# Mutating a nanobody against a DUF2934 domain-containing protein

The target is a DUF2934 domain-containing protein from Chromatiaceae: MNVDPNDSPTPEQRHEMIEIAAYYLAECRGFSSEEAESDWFAAERVIDALIAERRLDRSMERERRSVAIRNALVIQES

The starting nanobody, numbered sequentially along its chain: QVKLQESGGGLVQPGESLTLSCAVSVRIFSHSLMGWYRQAPGKQREMVASIAFTGLANYLDSVKGRFTVSRDNTKNTVKLQMNSLKPEDTAIYYCNAGRYEGPYLVNYWGQGTQVTVSS

All structures and binding changes here are computed predictions, not measurements.

1. The first mutant changes the binder's tyrosine 100 to serine, in CDR3. The tyrosine lies against target Ala22, Ala26, Ala36, Asp39 and Trp40 and hydrogen-bonds to Asp39. The modelled interface is essentially unchanged, so the starting design remains the parent, the best design so far. Serine reaches only Ala22, while binder Leu105 moves from target Phe31 to Ser33 and Ala36. The contacts do not explain why losing the ring costs so little.

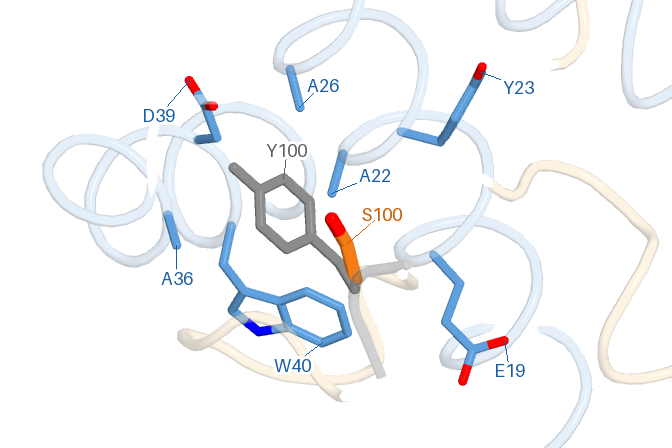
Tyrosine 100 to serine near target Ala22, Ala26, Ala36, Asp39 and Trp40, with the old side chain gray, the new one orange and target residues blue. Each close-up shows one of several predicted models, with close polar atoms joined by dashes; only those that persist from model to model count as bonds in the text.

2. In CDR2, the mutation is phenylalanine 53 to arginine. The phenylalanine rests on target Tyr23 and hydrogen-bonds to it through the backbone. The modelled interface improves, and this mutant becomes the parent. Arginine keeps both interactions and adds a hydrogen bond to target Tyr24, although binder His31 and Thr54 lose theirs to target Tyr24 and Glu27. Its long chain probably preserves the packing while offering a polar tip.

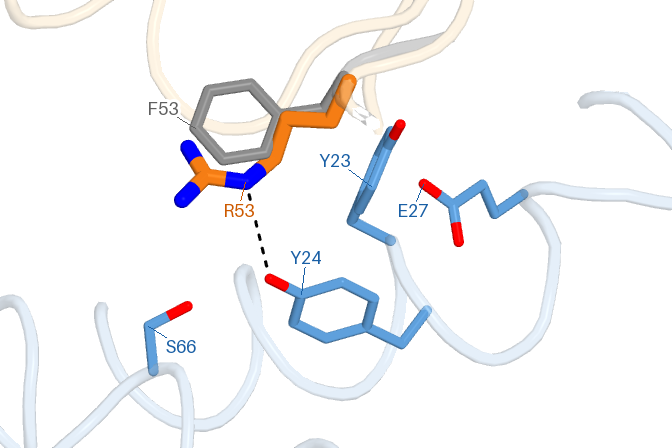
Phenylalanine 53 to arginine beside target Tyr23, Tyr24 and Glu27.

3. Two mutations come together: leucine 33 to glycine in CDR1 and glycine 98 to glutamate in CDR3. The leucine packs against target Phe31, which the glycine only grazes. The modelled interface deteriorates sharply, leaving no reliable binding pose. Stripping nonpolar cover from the ring and putting a charge beside it could each be harmful, but their effects cannot be separated.

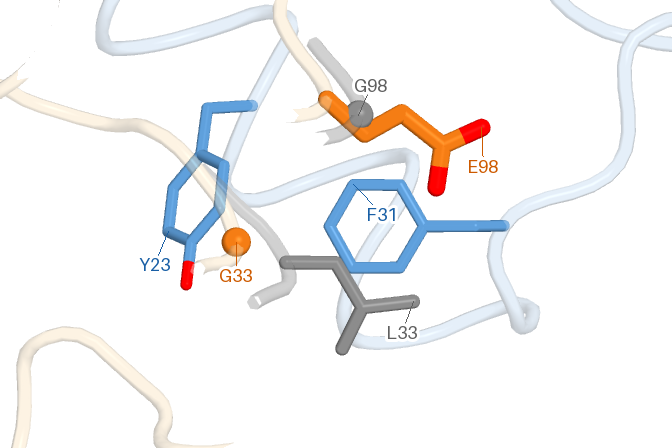
Leucine 33 to glycine and glycine 98 to glutamate, with target Tyr23 and Phe31.

4. This mutant converts arginine 99 to proline, at a CDR3 position that forms a salt bridge with target Glu19. A large deterioration of the modelled interface follows, and the binder cannot be placed with confidence. Proline offers no partner for the negative charge and may also bend the loop unfavorably.

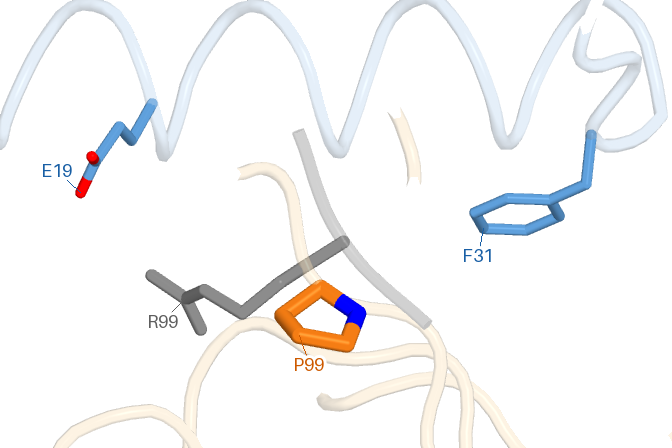
Arginine 99 to proline, with target Glu19 and Phe31.

5. The next mutation is serine 32 to isoleucine, in CDR1, where the serine just brushes target Tyr23. The modelled interface deteriorates severely, with no dependable pose. So faint a contact cannot account for this, and the serine may instead help shape its own loop.

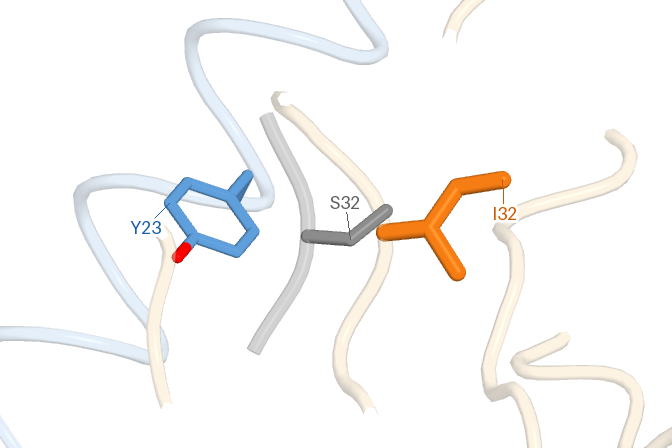
Serine 32 to isoleucine near target Tyr23.

6. At the same position, with its light touch on target Tyr23, the change is serine 32 to glycine. Again the modelled interface deteriorates greatly. Glycine still grazes Tyr23, but the binder shifts: among other rearrangements, its His31 and Arg53 lose their hold on target Tyr24. Since both larger and smaller residues fare badly, the loop may need serine's combination of small size and a hydroxyl.

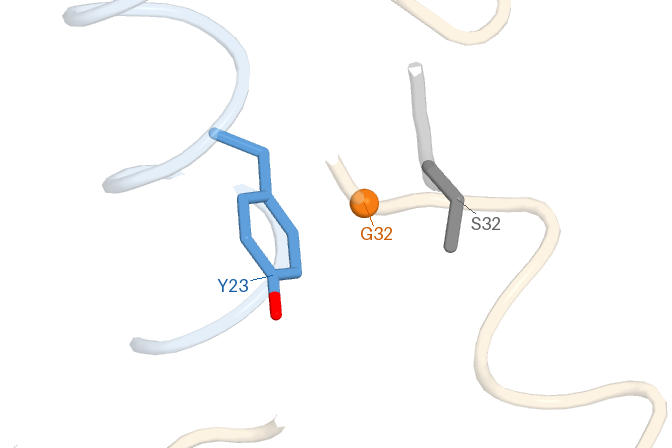
Serine 32 to glycine near target Tyr23.

7. This mutant pairs alanine 52 to threonine, in CDR2, with tyrosine 100 to phenylalanine. The alanine touches target Glu27. The tyrosine contacts target Ala22, Ala26, Phe31, Ala36, Asp39 and Trp40, hydrogen-bonding to Asp39 and the Ser32 backbone. The modelled interface improves, and both mutations pass into the parent. Thr52 stays against Glu27, while Phe100 gives up the hydrogen bonds and trades Phe31 for Tyr23. Binder Thr54 regains its bond to target Glu27, and binder Pro103 forms a backbone hydrogen bond with target Glu37. A nonpolar ring plausibly suits this alanine-rich patch, but neither mutation can be credited alone.

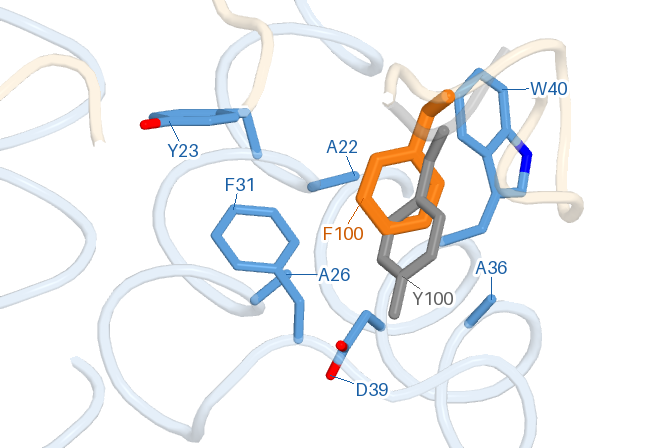
Tyrosine 100 to phenylalanine among target Ala22, Tyr23, Ala26, Ala36, Asp39 and Trp40.

8. In CDR1, the mutation is serine 30 to threonine, at a position with no lasting target contact. The modelled interface holds steady, and the parent is retained. Threonine makes no stable contact either, so its extra methyl presumably has little to act on.

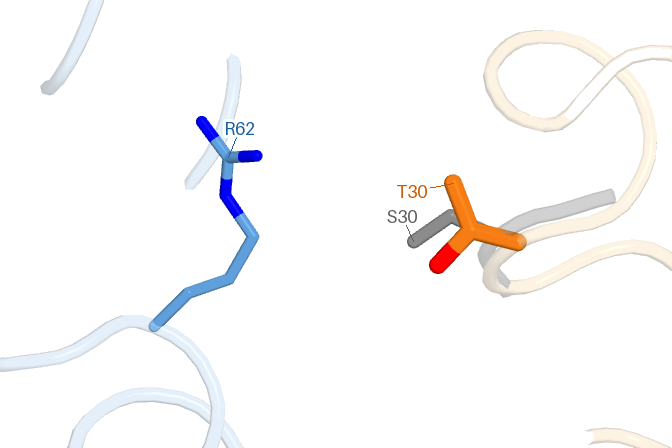
Serine 30 to threonine, with target Arg62.

9. This mutant changes glycine 98 to leucine. In the present parent, the glycine has no consistent contact with the target. The modelled interface improves, making this the new parent. Leucine packs against target Phe31, probably covering nonpolar surface that glycine, lacking a side chain, leaves exposed.

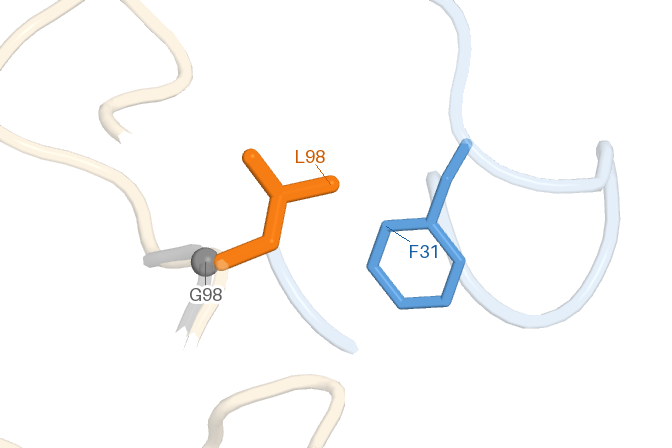
Glycine 98 to leucine beside target Phe31.

10. Here serine 32 to valine accompanies proline 103 to tyrosine, in CDR3. The serine grazes target Tyr23; the proline lies against target Glu37 and Trp40, with a backbone hydrogen bond to Glu37. The modelled interface deteriorates. Valine still grazes Tyr23, and tyrosine keeps the proline's contacts while adding target Phe41, so lost contacts are not the explanation. Earlier results make position 32 a suspect, though losing proline's rigidity could also matter.

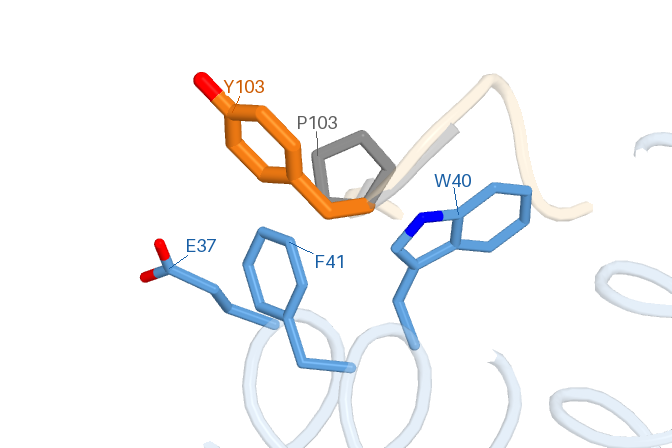
Proline 103 to tyrosine beside target Glu37, Trp40 and Phe41.

11. In CDR2, the change is threonine 54 to asparagine. The threonine both packs against target Glu27 and hydrogen-bonds to it. The modelled interface stays about level, and the mutation is not kept. Asparagine only skims target Glu27 and Arg70, suggesting that the hydrogen bond contributes little.

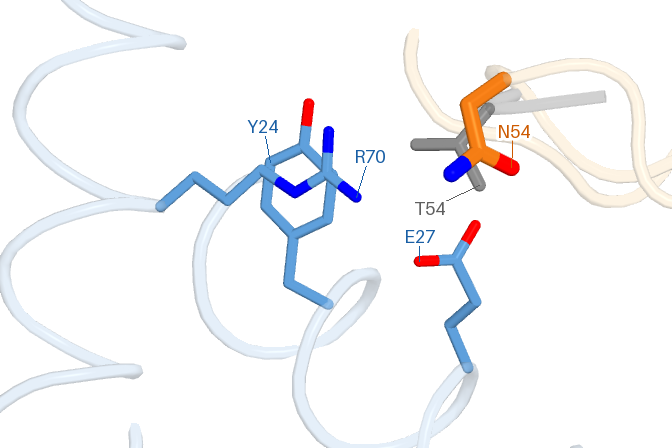
Threonine 54 to asparagine near target Tyr24, Glu27 and Arg70.

12. This mutant converts histidine 31 to phenylalanine, in CDR1. The histidine sits against target Ile20, Tyr23 and Tyr24 and hydrogen-bonds to Ser66. No real change appears in the modelled interface, and the parent stands. The new ring packs against all of these residues, but the bond to Ser66 disappears, as does that between binder Arg53 and target Tyr24. Either ring apparently fills the site adequately.

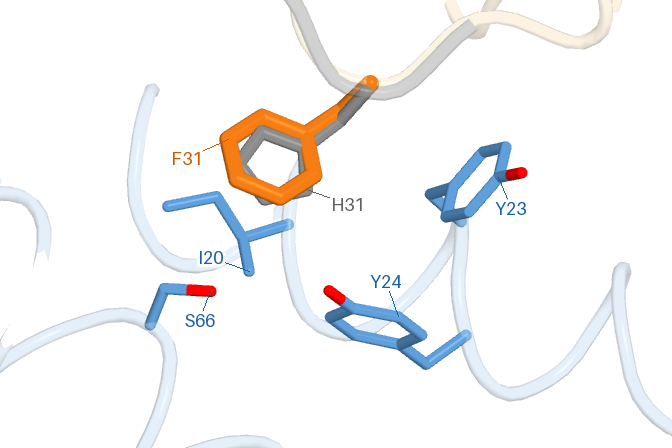
Histidine 31 to phenylalanine among target Ile20, Tyr23, Tyr24 and Ser66.

13. The mutation arginine 99 to glycine alters the residue that pairs with target Glu19. The modelled interface deteriorates. Glycine makes no steady contact, and binder Thr54 stops packing against target Glu27. The lost salt bridge, shared with the proline mutant, is the likeliest cause, although both replacements also change backbone flexibility.

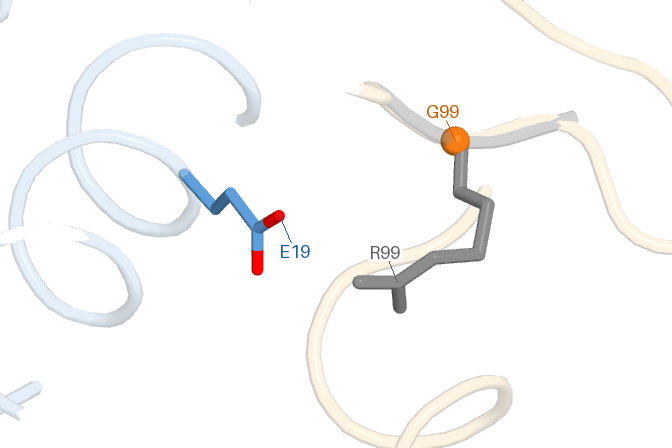
Arginine 99 to glycine near target Glu19.

14. Next comes threonine 54 to tyrosine, replacing the side chain that touches and hydrogen-bonds to target Glu27. The modelled interface is about the same, and threonine stays. Tyrosine lies against target Tyr24 and Arg70 instead. As with asparagine, the position seems able to do without its bond to Glu27.

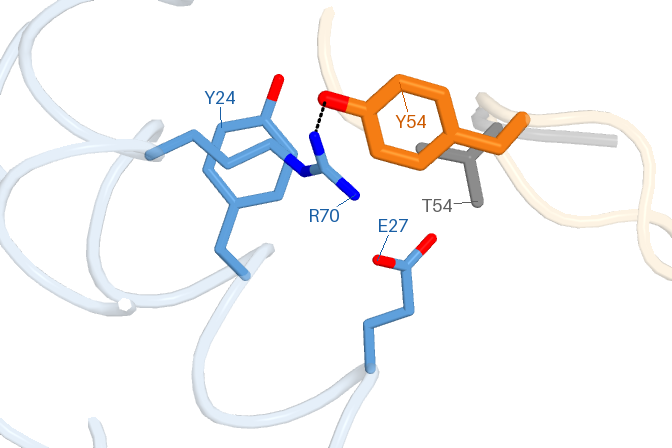
Threonine 54 to tyrosine near target Tyr24, Glu27 and Arg70.

15. This mutant changes leucine 33 to tyrosine, where the leucine rests on target Phe31. The modelled interface neither improves nor deteriorates appreciably, so the parent is unchanged. Tyrosine meets the same ring, which suggests that either bulky side chain can cover it.

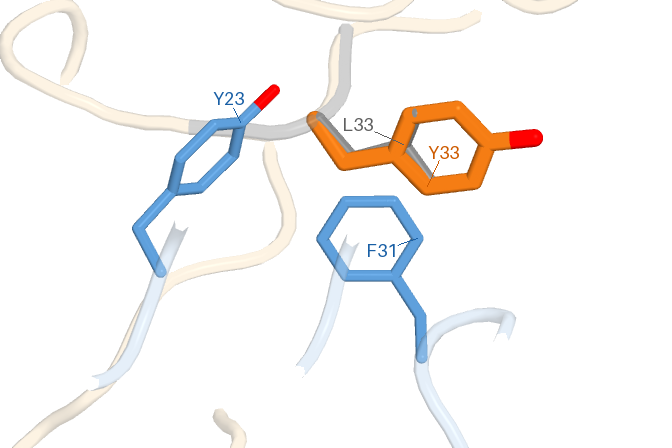
Leucine 33 to tyrosine, with target Tyr23 and Phe31.

16. Threonine 54 to valine is combined with glycine 102 to valine, in CDR3. The threonine packs against and hydrogen-bonds to target Glu27, and the glycine lightly touches target His15 and Trp40. The modelled interface deteriorates. Val54 only brushes Glu27 and Arg70; Val102 presses against His15 and Trp40, and binder Pro103 loses its backbone bond to target Glu37. Since position 54 tolerates other changes, a distorted CDR3 is the likelier cause, though neither mutation is tested alone.

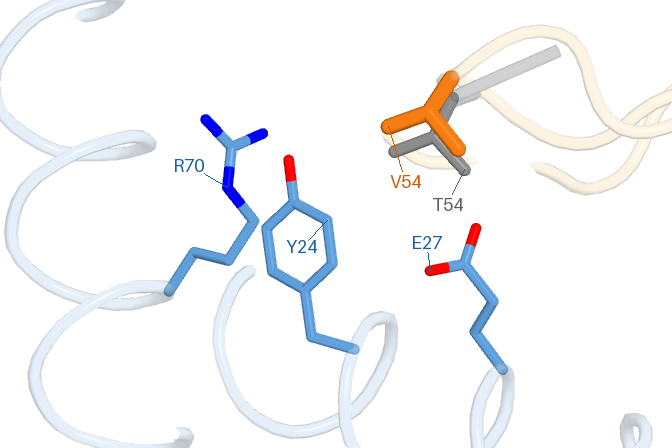
Threonine 54 to valine near target Tyr24, Glu27 and Arg70.

17. Serine 32 to isoleucine is now made in the current parent, where the serine still makes only glancing contact with target Tyr23. The modelled interface deteriorates, though less drastically than before. Isoleucine also grazes Tyr23. Binder Arg27 and Ile28 reach target Glu16, while binder Thr54 lets go of target Glu27. These changes elsewhere fit the idea that serine helps position the loops.

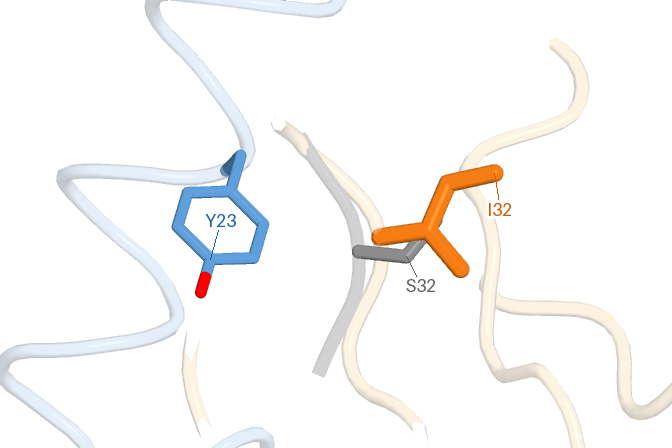
Serine 32 to isoleucine beside target Tyr23.

The best design is mutant 9, which carries alanine 52 to threonine, phenylalanine 53 to arginine, glycine 98 to leucine and tyrosine 100 to phenylalanine. Its modelled interface is confidently predicted and greatly improved over the start.

Its sequence is: QVKLQESGGGLVQPGESLTLSCAVSVRIFSHSLMGWYRQAPGKQREMVASITRTGLANYLDSVKGRFTVSRDNTKNTVKLQMNSLKPEDTAIYYCNALRFEGPYLVNYWGQGTQVTVSS

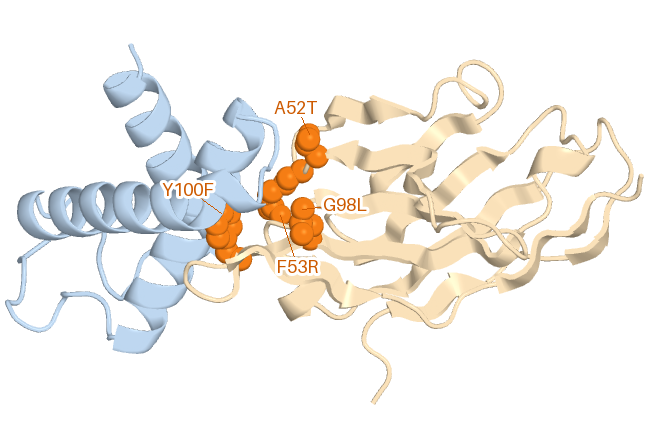
The final complex, with the target pale blue, the binder pale orange and the side chains that differ from the start as orange spheres.

For this target, the predictions favor nonpolar cover on its loop residue Phe31, supplied by binder Leu98, Leu105 and a leucine or tyrosine at 33. On the target's helices, they favor binder Arg99 opposite Glu19, Arg53 against Tyr23 and Tyr24, and a ring at 31 against Ile20 and those tyrosines. Binder Phe100 occupies the target patch formed by Ala22, Tyr23, Ala26, Ala36 and Trp40, though its benefit appears only together with Thr52, and serine at 100 is tolerated in the starting design. Binder positions 30 and 54 allow some variation.

The predictions disfavor replacing binder Ser32 or Arg99. Less certainly, because the evidence comes from double mutants, they argue against putting charge beside target Phe31, uncovering that ring, or putting larger residues in place of binder Gly102 and Pro103.